# An antibody Fv against a hemerythrin-like protein

The target was a hemerythrin-like domain-containing protein from Pseudomonadota.

Target sequence: MLAACHERVERMLALQAKLQQYLLDKGCDEPARQAARDVMRYFDLAAPLHHQDEELHVFPPLLAGPDAALRELAGRLAQDHRQMEVAWIEARRTLQAIADSLDSGWTPLTPEQTAALDEFAALYRRHLDDENNSAYPAAQATLLPEAVQAMSEDMMQRRGVAPKTQEPQAGAVLKAKYAP

Starting Fv, with heavy (HC) and light (LC) chains each numbered sequentially: VH: EVQLQESGPSLVKPSQTLSLTCSVTGDSITGGWWSWIRKFPGNKLEYMGYINYTGVTLYHPSLKSRISITRDTSKNQHYLQLSSVTTEDTATYYCANLPLPYWGEGTLVTVSA VL: DIVLTQSPATLSVTPGDSVSLSCRASQSIFNMLHWYQQKSHESPRLLIKYANTLESGIPSRFSGSGSGTDFTLSINSVETEDFGMYFCQQSILVFYTFGGGTKLEIK

Computed backbone of the complex, before any changes:
């Protein structure tokens, strides 16, 4: 469930990288503007909800647990979220400028604009590696079935997906809207 | 420089909805994270929730059924609504940006029959 | 929730004294602890961020120390404008929590 969200983040970061190359090769046209909007839509809505999932359900048991290395990791990952939020604000400004541009008079991204996109992507990739390889396996080993159920229900509620009367399904959470 | 100012009624009757406005100057609310905090008599502070620059909200579980935080980006304002108030909701209400370096001056709201 | 316990509740001093205020967390919050001053009828004012980093514009007589669960705000040679409330706040996890405060008052 949470790992499937990471795969989506990777695909959207790949779309951002393709957009950067596309702008160099083709300039800014409607496909480029649409790619910028798609990246913004994903990171505006799905990414903040994903950070909430981790701060509500994944990091707390690690921070409260007995393993000092896992406590340190969870502390760094929580701090990363603050940095990633700031980095997204800057990256988003560049993506918004692309989405608002006209075909005529396009100029290449400035070094500052390129850096904002690159820094955002780099922060995310390192952060995801630590979560996938260490934090998620450790949290999964410590969470009781009731906590997993409560997590699933909370994730659906915050995304505006009504809880179902039958057993939760991973597919239902993955189908939660990422665009309004 | 970012400045925040709370406004709204200073007296609300039990069972009504408390409604407050935070006006932000010096930055766009589309560029930050904006929260509500309240200070009870006796100086206890409670973090109520936030709305981020993309409109995603998070509410403290103890308030979840009663709280709503919304925004109007054209007015550079965000709003708190707290429904079904009781005298225990009497507090000074603050708006603030995250990670909380800038706070409003606060507005006292008294809930009394 | 992460509980922050501040002590003492009230500290009475003479201008020129040096003082220390304590904040203890119920679990490790690493360096994710911030200190505020609030005078009557004013907005809270950030003094120290991340346990020991002085906020821009804050006098150097303020300093912070500690990590993990035990944190200290120190004021070297208290001045008359320093009297008021001081509270700590953690930011390691949503929902942020606050200490109960220490009132610094004139003796």
């Amino acid at each position: 469930m949470l790992a499937a969200c990471h795969e989506r983040v990777e695909r959207m970061l790949a779309l951002q990288a393709k957009l950067q190359q596309y702008l160099l090769d083709k300039g800014c046209d409607e496909p480029a503007r649409q790619a910028a909007r798609d990246v913004m839509r994903y990171f505006d809505l799905a990414a903040p909800l994903h950070h909430q999932d981790e701060e509500l359900h994944v990091f707390p048991p690690l921070l409260a647990g007995p393993d000092a290395a896992l406590r340190e990791l969870a502390g760094r990952l929580a701090q990363d979220h603050r940095q990633m939020e700031v980095a997204w604000i800057e990256a988003r400004r560049t993506l918004q400028a692309i989405a608002d541009s006209l075909d005529s008079g396009w100029t290449p991204l400035t070094p500052e604009q390129t850096a904002a996109l690159d820094e955002f992507a780099a922060l995310y990739r390192r952060h995801l590696d630590d979560e996938n390889n260490s934090a998620y396996p450790a949290a999964q080993a410590t969470l009781l079935p009731e906590a997993v159920q409560a997590m699933s229900e909370d994730m659906m509620q915050r995304r505006g997906v009504a809880p179902k009367t039958q057993e939760p399904q991973a597919g239902a959470v993955l189908k939660a809207k990422y665009a309004p | 420089e970012v400045q925040l100012q709370e406004s709204g009624p200073s007296l609300v009757k039990p069972s009504q909805t408390l409604s407050l406005t935070c006006s932000v100057t010096g930055d766009s609310i589309t560029g930050g994270w904006w929260s509500w905090i309240r200070k009870f008599p006796g100086n206890k502070l409670e973090y109520m929730g936030y709305i981020n620059y993309t409109g995603v909200t998070l509410y403290h579980p103890s308030l979840k059924s009663r709280i709503s935080i919304t925004r109007d980006t054209s007015k550079n304002q965000h709003y708190l609504q707290l429904s079904s108030v009781t005298t225990e909701d009497t507090a000074t209400y603050y708006c603030a940006n995250l990670p909380l370096p800038y706070w409003g001056e606060g507005t006292l709201v008294t809930v009394s029959a | 929730d992460i509980v922050l316990t501040q002590s003492p509740a009230t500290l009475s001093v003479t201008p020129g004294d040096s003082v220390s205020l304590s904040c203890r967390a119920s679990q490790s919050i690493f360096n994710m602890l911030h200190w505020y001053q609030q005078k009557s009828h004013e907005s809270p004012r950030l003094l120290i961020k991340y346990a020991n980093t002085l906020e821009s514009g804050i006098p150097s007589r303020f300093s912070g120390s500690g990590s993990g669960t035990d944190f200290t705000l120190s004021i070297n040679s208290v001045e008359t404008e320093d009297f008021g409330m001081y509270f700590c706040q953690q930011s390691i996890l949503v929902f942020y929590t606050f200490g109960g405060g220490t009132k610094l008052e004139i003796k």

All structures and binding changes described here were computed predictions, not measurements.

## HC CDR2 and the surface around target Q52

The first design, HC Y50T, replaced a CDR2 tyrosine that hydrogen-bonded to target Q52. Relative to the starting Fv, the predicted interaction was neither stronger nor weaker, and the start remained the running best. Threonine made no steady contact, and HC Y53 lost its hydrogen bond to target W88. New packing, including HC W33 against target P48 and LC M32 against target R82, may have compensated.

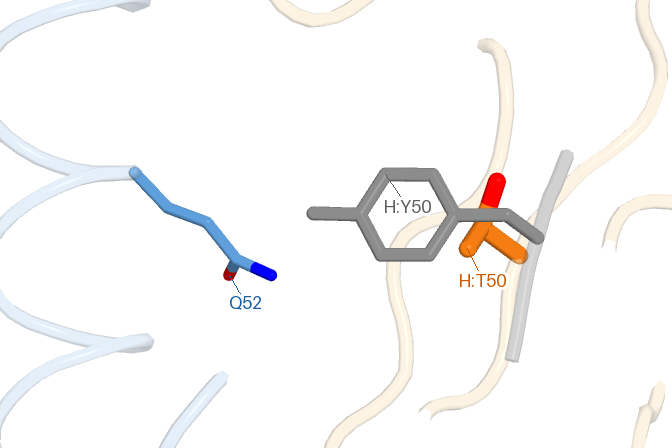
HC Y50T near target Q52, with the old side chain in gray, the new one in orange and target residues in blue. Here and below, any dashes link polar atoms that lie close in one sampled model; only those that persist from model to model count as bonds in the text.

HC Y53H/LC V94E changed both a tyrosine that packed against and hydrogen-bonded to target W88 and a CDR3 valine that lay against target E55. Predicted binding was far weaker than for the running best. No reliable pose emerged. A glutamate beside target E55 could have been repelled, and histidine offered less surface than tyrosine, but the two effects could not be separated.

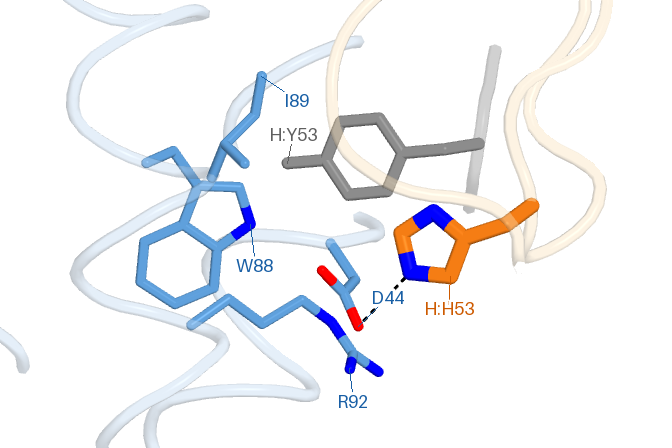
HC Y53H with target D44, W88, I89 and R92.

HC V56L lengthened a side chain nestled against target L45, P48 and L49. On this prediction, binding was no different, and valine stayed. Leucine kept target P48 and L49 but exchanged L45 for Q52, with small gains and losses elsewhere. This largely nonpolar patch seemed to accommodate either aliphatic residue without rewarding the extra carbon.

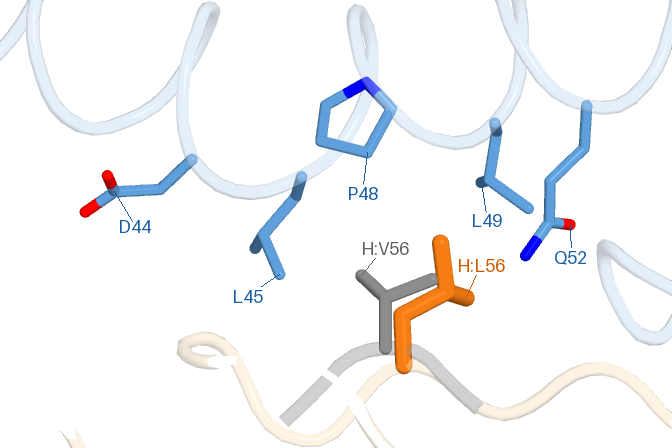
HC V56L with target D44, L45, P48, L49 and Q52.

## LC CDR3 beside target E55 and L56

LC F95P removed an aromatic ring that rested on target L56. With this replacement, the binder was expected to hold the target less avidly. Proline found no lasting contact, while LC F30 drew away from target R71 and LC L93 from target E55. Losing hydrophobic cover over the target leucine, perhaps along with a change in loop shape, was the likely cost.

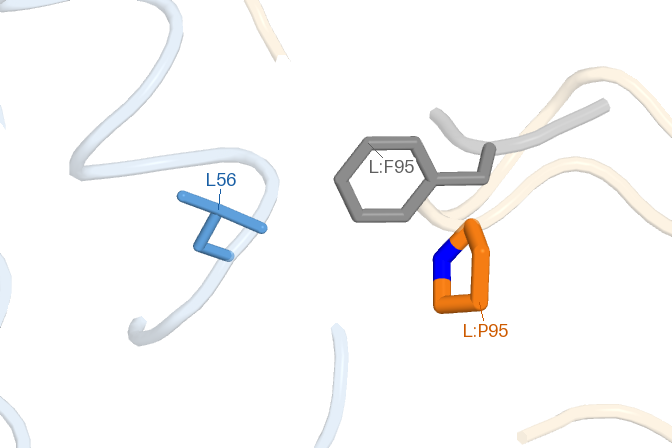
LC F95P with target L56.

LC V94T exchanged one methyl group for a hydroxyl in the valine that touched target E55. The best guess from the prediction was that it weakened binding greatly. The complex had no dependable pose, so no new contacts could be read. Since the two residues are nearly the same shape, polarity was the natural suspect: a hydroxyl is costly to bury without a suitable partner.

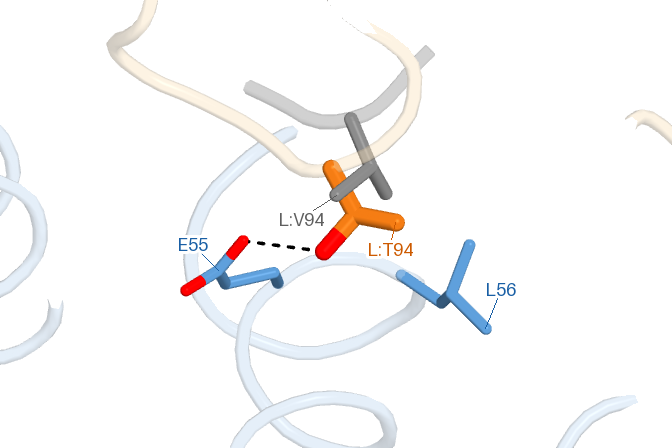
LC V94T with target E55 and L56.

HC W33Y/LC V94P altered the CDR1 tryptophan that packed against target E85, together with that same valine beside target E55. The pair made the predicted interaction stronger and became the running best. HC Y33 only grazed target E85, whereas LC P94 touched both E55 and L56 of the target; LC F30 lost target R71. Proline may have helped by keeping the position nonpolar and restraining the loop, although neither replacement was tested alone.

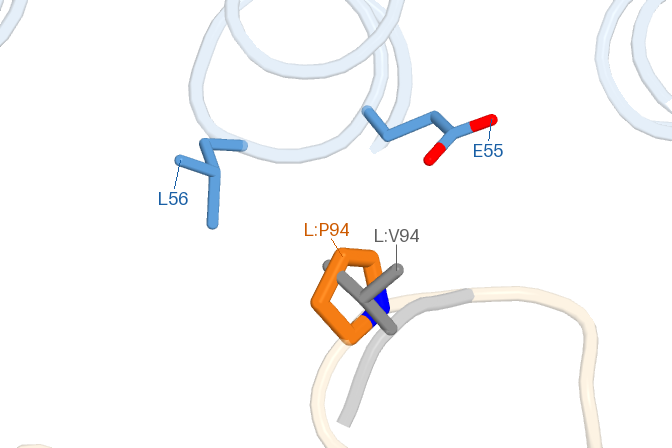
LC V94P with target E55 and L56.

## Along HC CDR2 and LC CDR3

HC T57Y put a large ring on a residue that hydrogen-bonded to target Q52 through its backbone. Computed binding strength seemed level with the running best, and threonine was retained. Tyrosine preserved the bond, as a main-chain interaction would allow. Elsewhere, HC L58 gained target L56 and HC Y53 lost its bond to target W88.

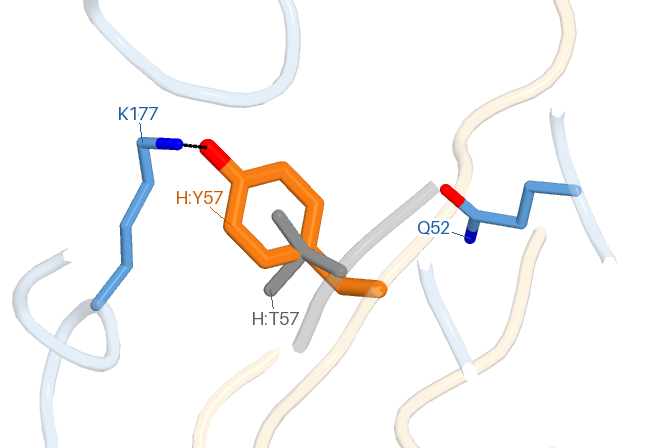
HC T57Y with target Q52 and K177.

LC I92L moved the branch point of a side chain that leaned on target L63. The prediction showed no real difference in binding, so it was not carried forward. Leucine met the same target residue, joined there by LC F30, while LC P94 slipped off target L56. Either isomer apparently supplied enough nonpolar surface.

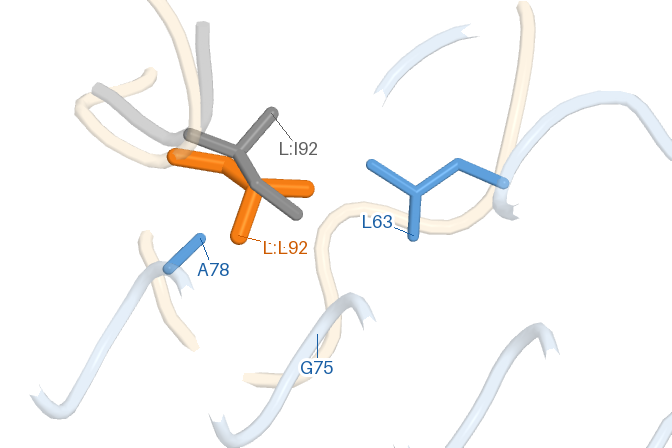
LC I92L with target L63, G75 and A78.

HC T54G removed the side chain of a threonine that packed against target D44 and hydrogen-bonded to its backbone. The modelled binder held the target more avidly, and this design became the running best. Glycine merely brushed target D44 and L45, but HC N52 took over the bond to the D44 backbone. HC D27 formed a salt bridge with target R93 and HC T30 met target R92, although HC Y53 lost its bond to target W88. A smaller, more flexible residue probably let the CDR2 turn and neighbouring CDR1 settle differently against the helices.

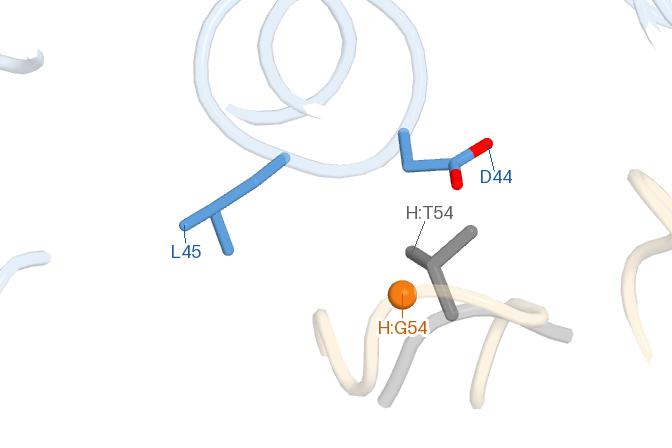
HC T54G with target D44 and L45.

LC I92L/P94I revisited the isoleucine on target L63 and the proline on target E55 and L56. Binding was predicted to be essentially unchanged, and the pair was set aside. LC L92 shifted to target A78 and made a backbone hydrogen bond to target R82. LC I94 touched target Q52, E55 and L56 and bonded to E55 through its backbone. These gains may have been offset by the loss of the HC CDR1 contacts with target R92 and R93. Position 94 again seemed comfortable with a nonpolar residue.

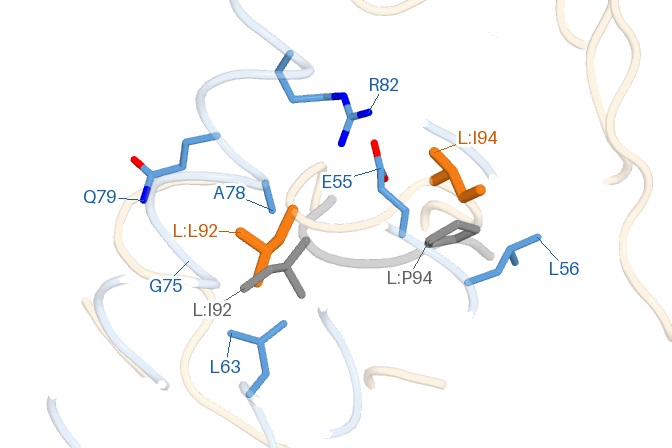
LC I92L/P94I with target E55, L56, L63, A78 and R82.

HC L58V shortened a leucine that lay against target Q52. Relative to the running best, it made the computed interaction far weaker. Valine still touched that glutamine, and HC Y33 gained hydrogen bonds to target R82 and E85. However, HC N52 lost the target D44 backbone and HC V56 lost target L45. The shorter, β-branched residue may have displaced CDR2, though the contacts did not fully explain so large a drop.

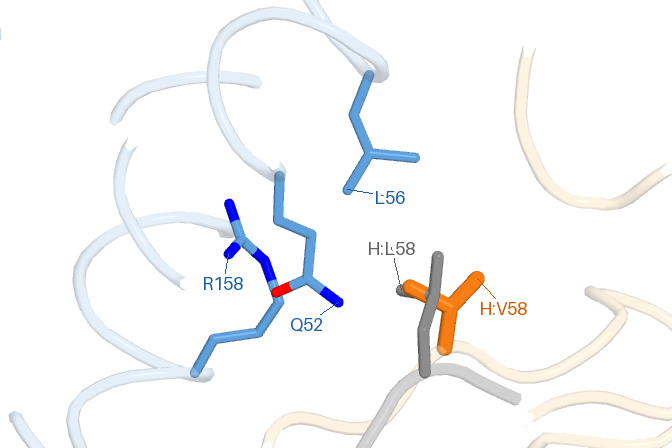
HC L58V with target Q52, L56 and R158.

LC Y96D placed a negative charge where a tyrosine had only just reached target R82. Predicted binding stayed level with the running best, which kept its tyrosine. Aspartate formed no salt bridge or other persistent contact, and HC T30 lost target R92. The acid was probably too short to engage the arginine.

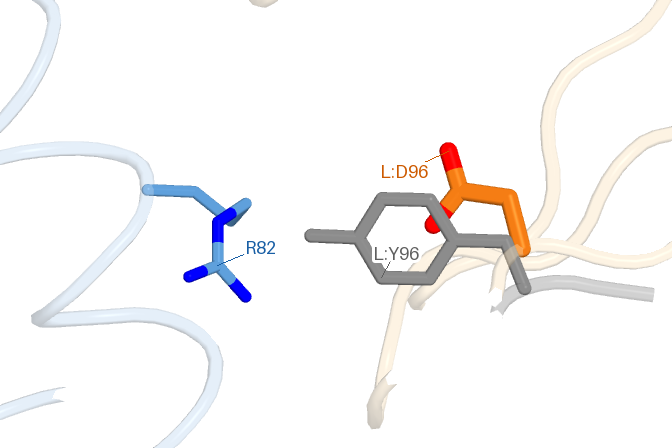
LC Y96D with target R82.

HC N52R replaced the asparagine that hydrogen-bonded to the backbone of target D44. On this prediction, binding became much weaker. Arginine packed against target P48 and formed a salt bridge with target E85, and HC K64 paired with target D154. Against this, the bond to target D44 disappeared, HC CDR1 released target R92 and R93, and LC S91 lost a backbone bond to target R82. The long side chain seemed to win its charge pair at the expense of the wider fit.

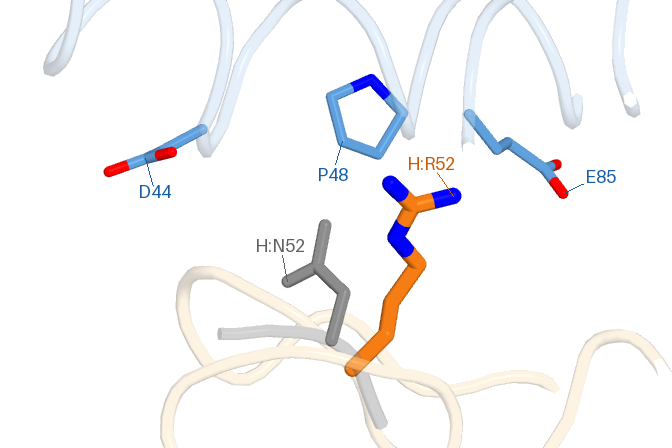
HC N52R with target D44, P48 and E85.

## HC CDR3 and the CDR1 loops

HC P99N changed a CDR3 proline that had no regular contact with the target. With asparagine there, the binder was expected to bind more avidly, and the design became the running best. HC N99 hydrogen-bonded to target E85, HC I29 and HC L100 both packed against target I89, and the HC S28 backbone bonded to target R93. The amide offered the carboxylate a donor that proline lacked, and freeing the backbone may also have helped the loops approach.

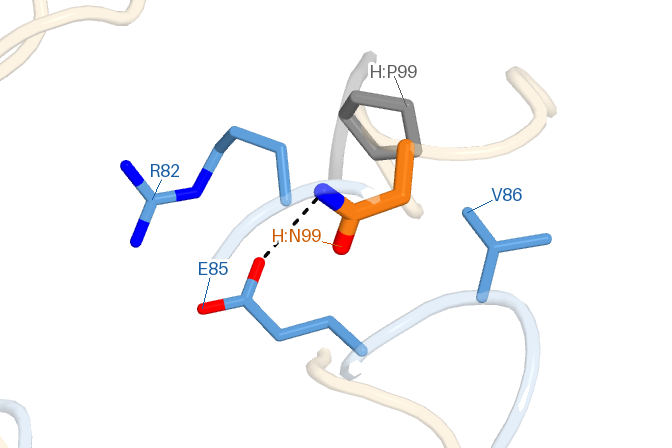
HC P99N with target R82, E85 and V86.

HC I29M substituted a flexible, unbranched side chain for the isoleucine touching target I89. The prediction suggested that binding was left unchanged, and isoleucine stayed. Methionine had no stable contact, and LC P94 lost target L56. The packing at HC position 29 therefore appeared to contribute little by itself.

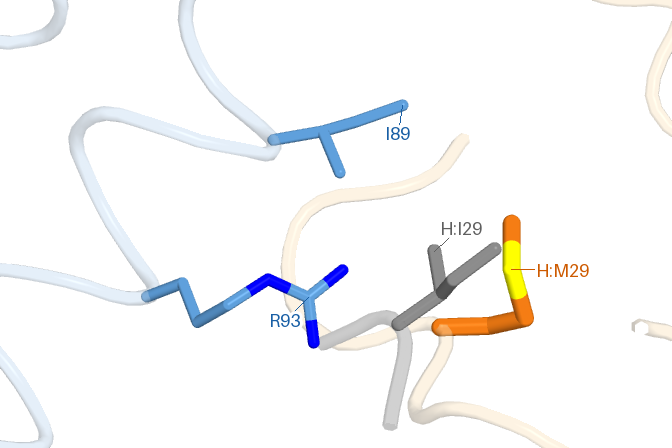
HC I29M with target I89 and R93.

HC T57S/LC M32Y combined a replacement at the threonine whose backbone bonded to target Q52 with one at the CDR1 methionine spanning target A78, Q79 and R82. Together they made the predicted interaction weaker. Serine kept the backbone bond, but tyrosine touched only target Q79. LC F30 regained target R71, while the HC lost its packing on target I89 and from T30 to target R92. A rigid ring may have followed the helix less well than methionine, though a contribution from serine could not be excluded.

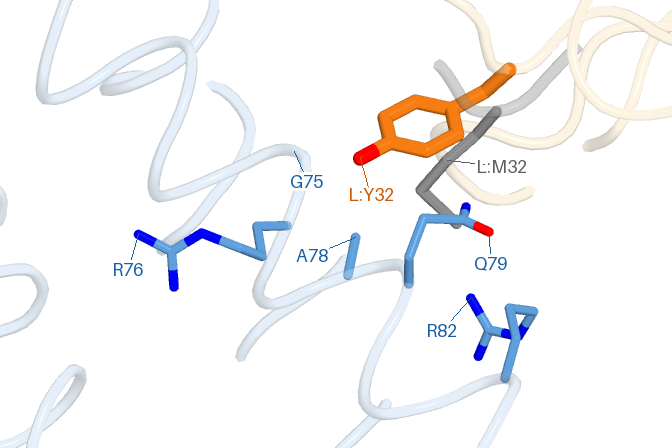
LC M32Y with target G75, R76, A78, Q79 and R82.

HC T30M extended a threonine that packed against target R92. Modelled binding strength was about that of the running best, and the replacement was not kept. Methionine retained target R92 and also reached target Q96, but extra contact with these polar, probably exposed side chains seemed to add little.

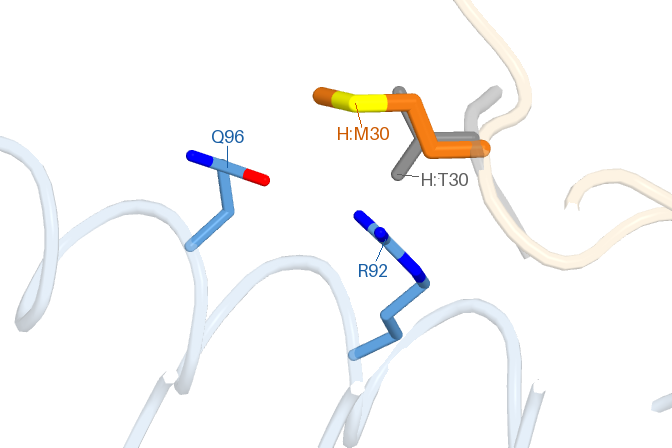
HC T30M with target R92 and Q96.

## The interface as a whole

The best design overall carried HC W33Y/T54G/P99N and LC V94P. It was predicted to bind far better than the starting Fv, with a confidently modelled interface.

Final sequence: VH: EVQLQESGPSLVKPSQTLSLTCSVTGDSITGGYWSWIRKFPGNKLEYMGYINYGGVTLYHPSLKSRISITRDTSKNQHYLQLSSVTTEDTATYYCANLNLPYWGEGTLVTVSA VL: DIVLTQSPATLSVTPGDSVSLSCRASQSIFNMLHWYQQKSHESPRLLIKYANTLESGIPSRFSGSGSGTDFTLSINSVETEDFGMYFCQQSILPFYTFGGGTKLEIK

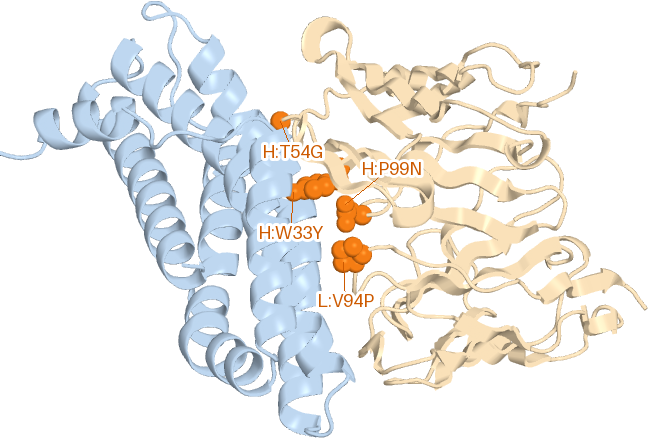
The final complex, with the target in pale blue, the binder in pale orange and side chains that differ from the start as orange spheres.

The predictions favored nonpolar cover for the target's hydrophobic patches: an aliphatic HC residue 56 on target L45, P48 and L49, LC residues 92 to 94 along target E55, L56, P60 and L63, and HC L100 on target I89. They also supported keeping LC F95, HC L58 and probably the flexible LC M32.

Among polar contacts, they favored compact hydrogen-bonding residues, with HC N52 at the backbone of target D44 and HC N99 at target E85. Glycine at HC 54 seemed to make room for a fit that brought HC CDR1 to target R92 and R93. HC position 57 met target Q52 through its backbone and had no evident need of a larger side chain.

The changes to avoid, on these predictions, were a polar residue at LC 94, proline at LC 95, a shortened side chain at HC 58 and arginine at HC 52. Added salt bridges or bulk brought no computed benefit when they disturbed the seating of neighbouring loops.